Scientist: One aspartate on a helix of this target, a PIN domain-containing protein from Runella, sits amid aromatic rings and an arginine from our nanobody.

The target sequence is: MGARYLIDTSGYSRYLDDRLSVESSEFMDSVLEDAPAMCFVVKIELRSFQGDVDREHTIADLVNSSRIIELTDDVIEKTIELRKKAKIKLPDAIIAATAIIHNLTLLSTNDSDFLKVPKLKYKSLNT

The starting nanobody is: EVQLVESGGGVVQPGGSLRLSCVASRIISDLAYMAWYRQTPGNQRDWLATILRFVIKTYADSVKGRFTVSRDNAKNTVYLQMNSLRPEDTALYYCRDATNGYWGQGTLVTVSS

Backbone model:
């Protein structure tokens, strides 16, 4: 189950902060049990957050238990395409392009940016 | 504000086992993100283990394989099972609500040689 999903930073942050609905948190539980994909951008953003010791260790485990997807030429080209078509920040464009190229469903709370991306399989964590 | 109460500490011989409990003293939402720490006099609290919901259990290297964190949501309780105890495990043990930053008062574990 988890291997079909790519989670963006907002999904992880809201999950860790207990700010998702019960239904979305339970869905995240099931995804995280099965080694979800993680874009390298998300790894950077999560590992850059400065928090309490328990938070930092939890983030390290989340990263280490995920399948990290590195940047590839086809993702780069898709990112360029997406940014020509829409005003989307570079990190979000890379994450969306990664999901499209790898045929993954993106989990996120950032509905406004991602719902407008063509061909993106998207599942909102906003319930 | 939640109040956390640890229990189950005591005196045990090396190689022994103890089970610590951490109970919320008020009606609260689910204890989603909970952690265990310990402290010896004059030192900072050392992180030991974290449990996020039922899925992610993370341990410090010093206790991995000997300590197990778990939870029982019906009782609003988080547990720390401590096996193969050593004298250096002697400390005051705290649970923490890692989401909101609240600490318990601690329960003393003494491992005497």
């Amino acid at each position: 189950m988890g291997a079909r999903y790519l989670i963006d930073t907002s999904g992880y942050s809201r999950y860790l902060d207990d700010r998702l609905s019960v239904e979305s948190s339970e869905f995240m539980d099931s995804v995280l049990e099965d080694a979800p994909a993680m874009c390298f951008v998300v790894k950077i953003e999560l590992r850059s957050f400065q928090g309490d010791v328990d938070r930092e260790h939890t983030i390290a485990d989340l990263v280490n238990s995920s399948r990290i997807i590195e940047l590839t030429d086809d993702v780069i080209e898709k990112t360029i395409e997406l940014r020509k078509k829409a005003k989307i920040k570079l990190p979000d464009a890379i994450i969306a392009a990664t999901a499209i190229i790898h045929n993954l469903t993106l989990l996120s709370t950032n509905d406004s940016d991602f719902l407008k991306v063509p061909k993106l399989k998207y599942k909102s964590l906003n319930t | 504000e939640v109040q956390l109460v640890e229990s189950g500490g005591g005196v045990v011989q090396p190689g022994g086992s103890l089970r610590l409990s951490c109970v919320a003293s008020r009606i609260i939402s689910d204890l989603a993100y909970m952690a265990w720490y310990r402290q010896t006099p004059g030192n900072q609290r050392d992180w030991l283990a974290t449990i996020l919901r039922f899925v992610i259990k993370t341990y410090a290297d010093s206790v991995k394989g000997r300590f197990t964190v778990s939870r029982d949501n019906a009782k609003n309780t988080v547990y720390l099972q401590m096996n193969s105890l050593r004298p250096e495990d002697t400390a005051l043990y705290y649970c923490r609500d890692a989401t909101n930053g609240y600490w318990g008062q601690g329960t003393l574990v003494t491992v005497s040689s």

How do they meet?

Colleague: All the structures and binding effects here are computed predictions, not measurements. Numbering runs sequentially along each chain, without an antibody scheme, making that aspartate target Asp54. Around it are the binder's Tyr33 and Ala35 from CDR1, Tyr37 and Trp47 from the framework, and Arg96 from CDR3. CDR2 covers a helical surface that includes target Tyr15, Asp29 and Leu62. This nanobody is our initial working design.

Scientist: Suppose T58Y were present in CDR2. Would this become a poorer binder?

Colleague: Yes, a far poorer one, by prediction. Binder Thr58 rests against target His57 and Asp61 and hydrogen-bonds to the latter. With tyrosine, no reliable binding arrangement emerges, so its contacts are unknown. The ring may be too large for the space.

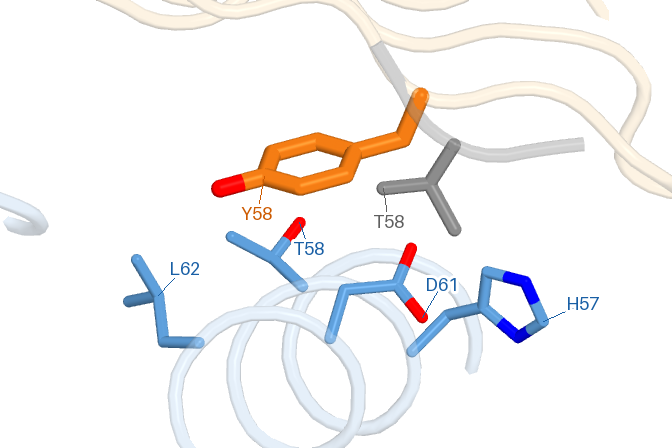
T58Y beside target His57, Thr58, Asp61 and Leu62, with the old side chain gray, the new one orange and target residues blue. The close-ups each come from a single predicted structure, whose polar contacts are dashed; some don't hold up in repeat predictions, and the text doesn't count them.

Scientist: Is V55L, also in CDR2, an upgrade over the working design?

Colleague: No, it's predicted to be a sideways move. Binder Val55 contacts target Asp29, Leu32 and Glu33, while leucine meets only the acidic residues. Other contacts shift, and binder Thr58 loses its hydrogen bond to target Asp61. The longer side chain brings no apparent net benefit, so valine stays.

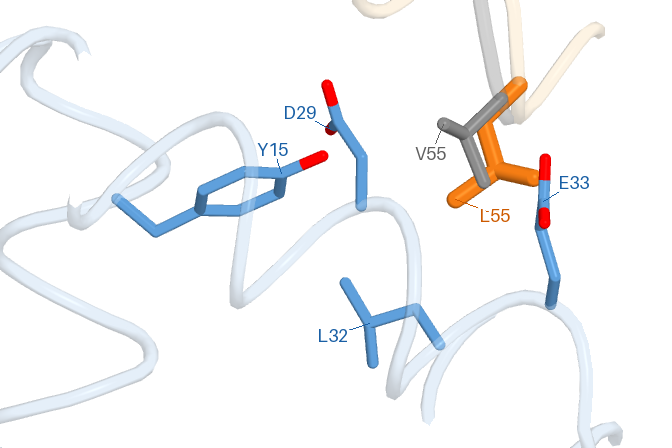
V55L with target Tyr15, Asp29, Leu32 and Glu33.

Scientist: Would swapping the working design for the R96Y variant improve our hit?

Colleague: No, the prediction is a setback. In CDR3, binder Arg96 forms salt bridges with target Asp52 and Asp54. Tyrosine offers a hydrogen bond to Asp52, which probably makes up only partly for losing the positive charge beside this acidic patch.

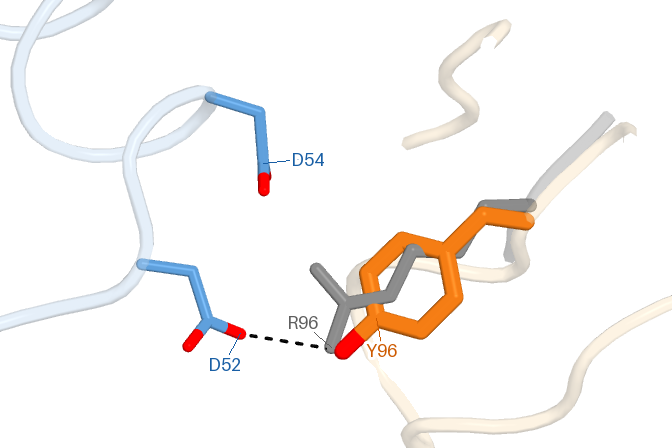
R96Y with target Asp52 and Asp54.

Scientist: Does T50Y in CDR2 undermine what the working design already does well?

Colleague: Yes, it severely undermines predicted binding. Binder Thr50 only grazes target Asp54 and Thr58, and the tyrosine variant cannot be placed with confidence. Light contact does not necessarily mean there is room for a ring.

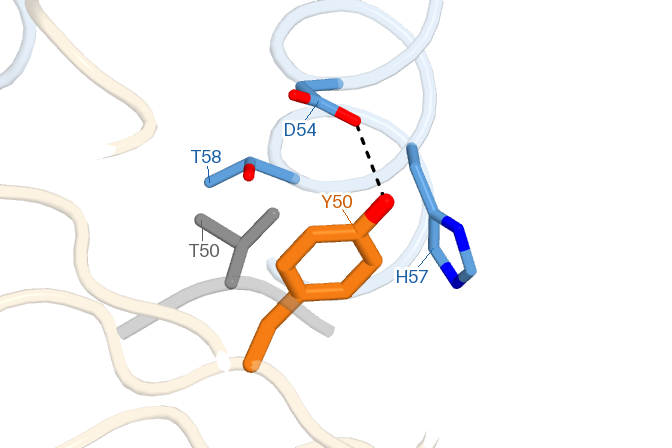
T50Y near target Asp54, His57 and Thr58.

Scientist: Does the R96N variant weaken or strengthen the association?

Colleague: It's expected to weaken it greatly. Asparagine is short and neutral, so it cannot reproduce arginine's salt bridges to target Asp52 and Asp54. That loss is a plausible cause, though the modelled complex is too uncertain to inspect.

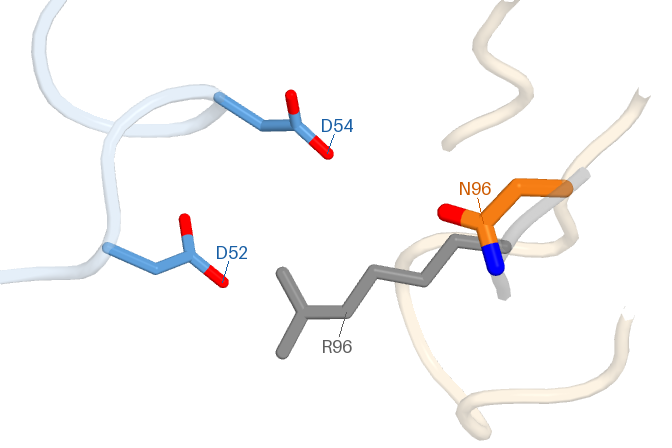
R96N beside target Asp52 and Asp54.

Scientist: Suppose CDR2 carried L52V. Would the nanobody bind more poorly?

Colleague: No, it's predicted to bind far better. Binder Leu52 lies against target Tyr15, whereas valine touches both Tyr15 and Leu16. Binder Tyr33 also gains contact with target Leu16, and binder Ile56 with target Thr58. The shorter, branched side chain may let the surfaces settle together, outweighing lost hydrogen bonds to target Asp61 and the target Arg55 backbone. L52V enters the working design.

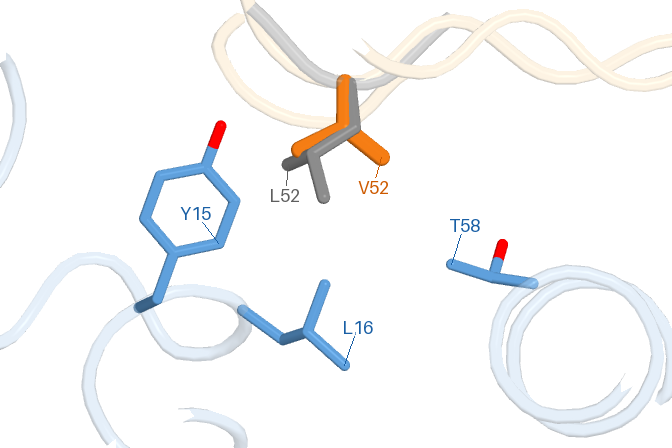
L52V with target Tyr15, Leu16 and Thr58.

Scientist: Is A32V in CDR1 an upgrade over that design?

Colleague: No, it's a large computed downgrade. Binder Ala32 now just brushes target Asp18, and valine leaves the complex without a dependable structure. Extra nonpolar bulk may fit badly beside that charged loop residue.

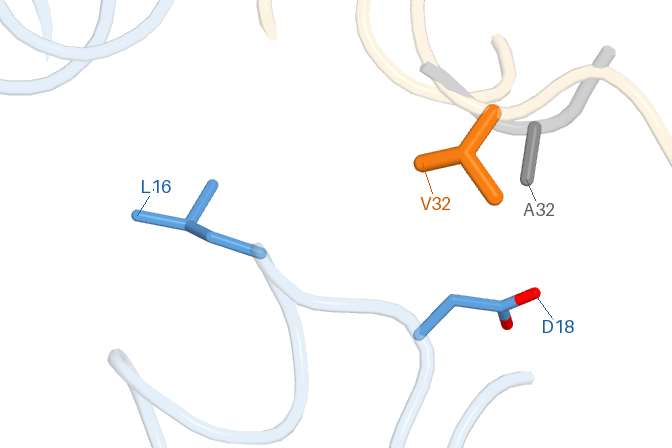
A32V near target Leu16 and Asp18.

Scientist: Would moving to the V55P variant improve our hit?

Colleague: No, it's a major setback in the predictions. Proline touches target Asp29, Leu32 and Glu33 just as valine does, so the local contacts don't explain it. Elsewhere, binder Tyr33 and Ile56 lose their packing against target Thr58, and binder Arg96 its packing against target Asp52. Proline's constrained backbone might alter how CDR2 seats the binder.

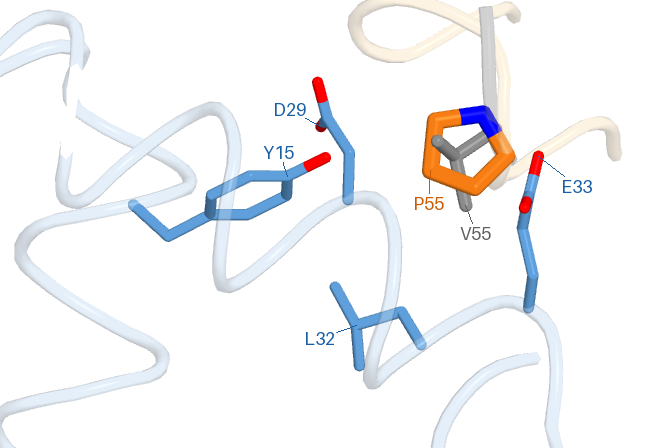
V55P with target Tyr15, Asp29, Leu32 and Glu33.

Scientist: Does A35M in CDR1 undermine the working design's fit?

Colleague: Yes, it's predicted to undermine it badly. The methyl group of binder Ala35 sits directly against target Asp54. Methionine yields no trustworthy placement, perhaps because its long side chain crowds the aspartate and the binder residues around it.

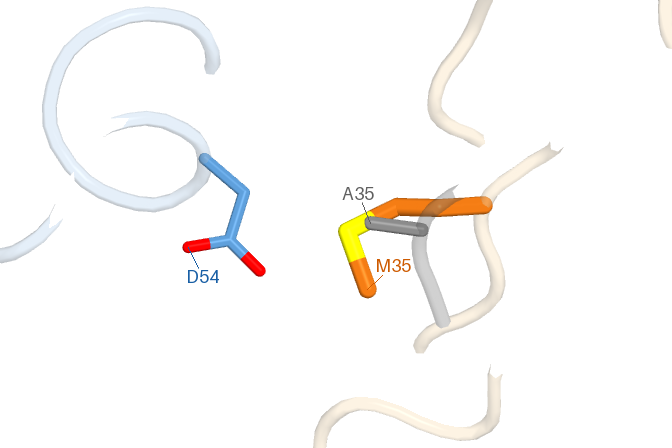
A35M beside target Asp54.

Scientist: Does the T50H variant weaken or strengthen binding?

Colleague: It sharply weakens computed binding. Threonine's marginal contact with target Asp54 and Thr58 gives way to an uncertain complex. Histidine and tyrosine can both hydrogen-bond, yet both fare badly here, suggesting that ring bulk is the difficulty.

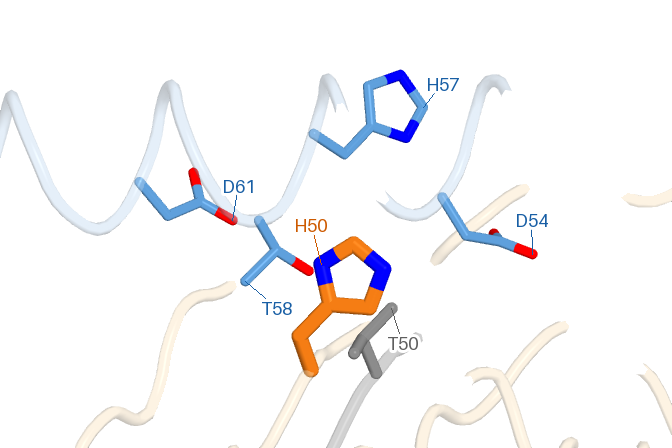
T50H near target Asp54, His57, Thr58 and Asp61.

Scientist: Suppose I56V were present in CDR2. Would we have a poorer binder?

Colleague: No, it's predicted to be about as good as before. Binder Ile56 contacts target Thr58 and Leu62. Valine keeps Leu62 and trades Thr58 for target Leu32, which binder Val55 stops touching. The hydrophobic contact seems merely redistributed, and the working design keeps isoleucine.

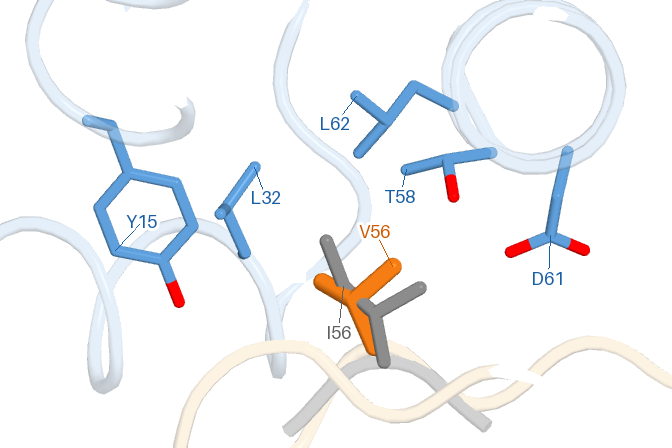
I56V with target Tyr15, Leu32, Thr58, Asp61 and Leu62.

Scientist: Is the CDR1 substitution D30Q an upgrade for binding?

Colleague: No, it's modelled as a sideways move. Binder Asp30 lies near target Asp18, another negative charge. Glutamine removes that pairing and rests against Asp18, while binder Tyr33 regains its hydrogen bond to the target Arg55 backbone. These favorable-looking contacts don't explain the lack of gain. Aspartate stays.

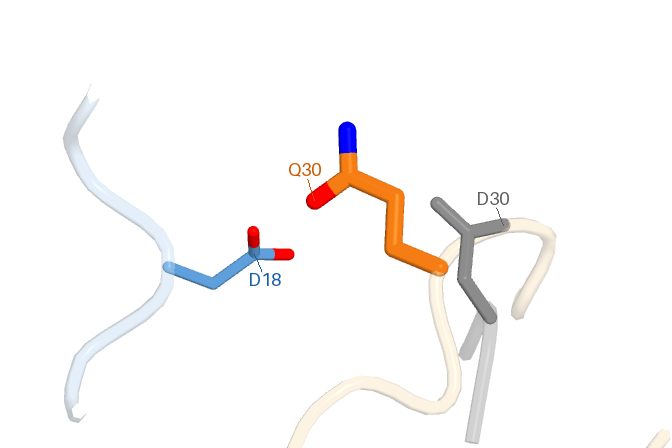
D30Q beside target Asp18.

Scientist: Would exchanging the working design for the Y33V variant improve our hit?

Colleague: No, a large setback is expected. In CDR1, binder Tyr33 lies against target Leu16, Arg55 and Thr58, hydrogen-bonding to that threonine. Valine scarcely reaches Leu16 and loses the rest. The site appears to need tyrosine's broad ring, its hydroxyl or both, since this substitution removes them together.

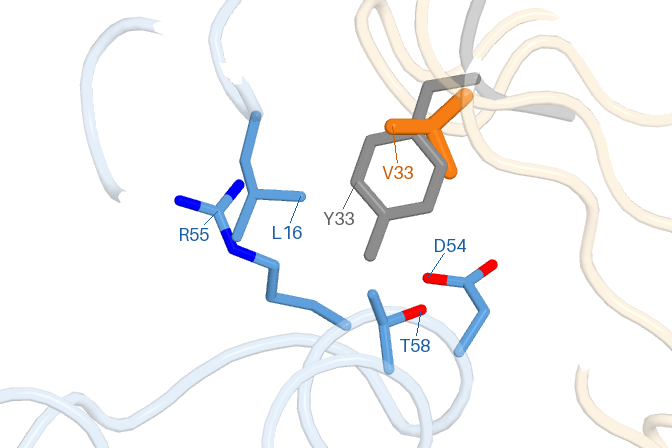
Y33V with target Leu16, Asp54, Arg55 and Thr58.

Scientist: Does A32R undermine what the working design does well?

Colleague: Yes, predicted binding suffers greatly. Alanine hardly meets target Asp18, and although arginine could in principle pair with that charge, no convincing bound structure appears. Together with the valine result, this suggests the position favors a small residue.

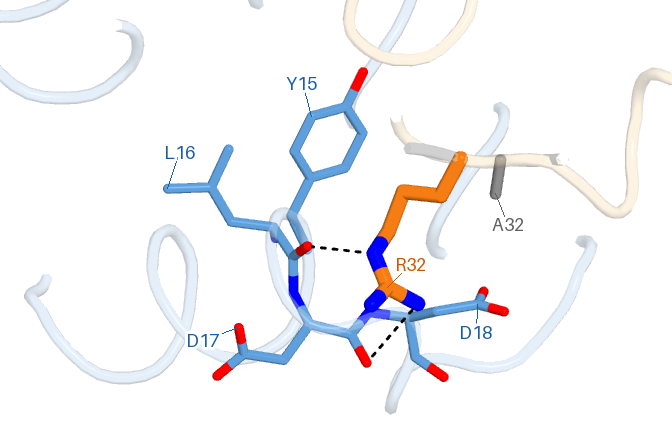
A32R near target Tyr15, Leu16, Asp17 and Asp18.

Scientist: Does the T58W variant loosen or tighten the association?

Colleague: It's predicted to loosen it drastically. In the working design, binder Thr58 still touches target Asp61 but no longer hydrogen-bonds to it. Tryptophan, like tyrosine earlier, leaves the binding geometry unresolved, so excess size is a likelier shared explanation than a lost hydrogen bond.

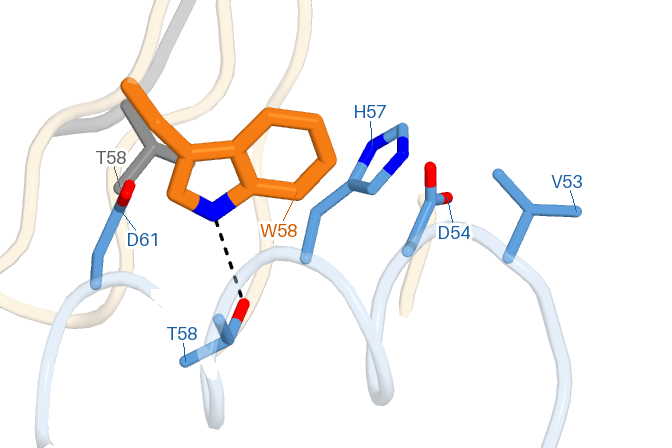
T58W with target Val53, Asp54, His57, Thr58 and Asp61.

Scientist: Suppose CDR3 carried A98V. Would that make a poorer binder?

Colleague: No, a better one, according to the prediction. Binder Ala98 only skims target Asp54, while valine reaches far enough to nestle against target Asp54 and Arg55. Binder Arg96 loses some packing against target Asp52 but keeps its salt bridges. The added methyl groups probably fill spare space, and A98V joins L52V in the working design.

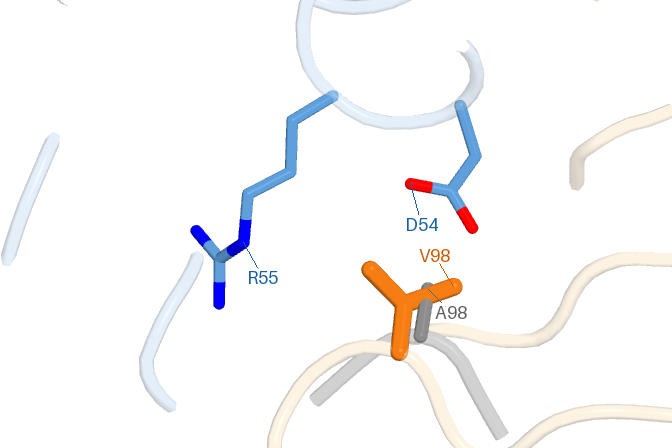
A98V beside target Asp54 and Arg55.

Scientist: Is R53L in CDR2 an upgrade over that design?

Colleague: No, it's a steep predicted downgrade. Binder Arg53 runs along target Tyr15, Ser25 and Asp29, forming a salt bridge with the aspartate. Leucine has neither the charge nor the reach, which may explain the result, although its own contacts can't be reliably assigned.

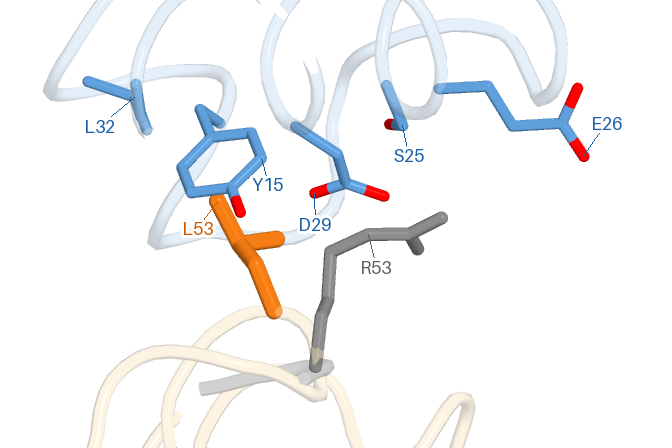
R53L laid onto the earlier design's pose, with target Tyr15, Ser25, Glu26, Asp29 and Leu32.

Scientist: Which design comes out best overall?

Colleague: The one carrying L52V+A98V. It's predicted to bind far better than the starting nanobody, and its interface is modelled with confidence.

Its sequence is: EVQLVESGGGVVQPGGSLRLSCVASRIISDLAYMAWYRQTPGNQRDWLATIVRFVIKTYADSVKGRFTVSRDNAKNTVYLQMNSLRPEDTALYYCRDVTNGYWGQGTLVTVSS

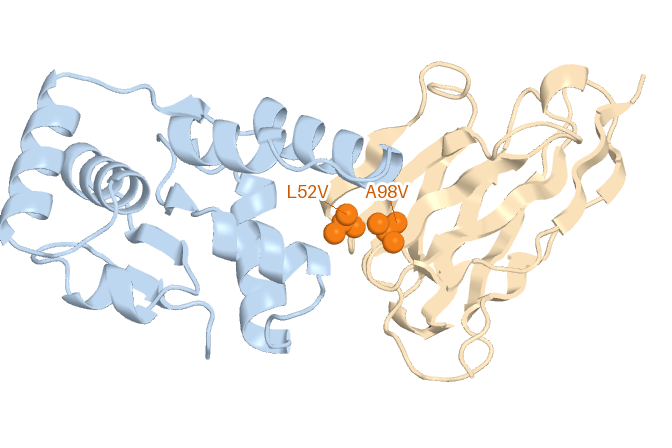
The whole final complex, with the target pale blue, the binder pale orange and side chains that differ from the start as orange spheres.

Scientist: What does this target want from a binder?

Colleague: The predictions favor positive charges at particular acidic patches: binder Arg53 against target Asp29, and binder Arg96 against target Asp52 and Asp54. They also favor tyrosine at binder position 33, spanning target Leu16, Arg55 and Thr58. The binder's framework Tyr37 and Trp47 help enclose target Asp54, though no variant tests them.

Around those residues, modelled binding benefits from compact hydrophobic side chains: binder Val52 against target Tyr15 and Leu16, and binder Val98 against target Asp54 and Arg55. The binder tolerates glutamine at 30, leucine at 55 or valine at 56 without clear gain.

The predictions favor keeping binder Ala32, Ala35, Thr50 and Thr58 small, even where they scarcely contact the target. They argue against rings at 50 and 58, proline at 55, shrinking Tyr33, and replacing the arginine at 53 or 96 with a neutral residue.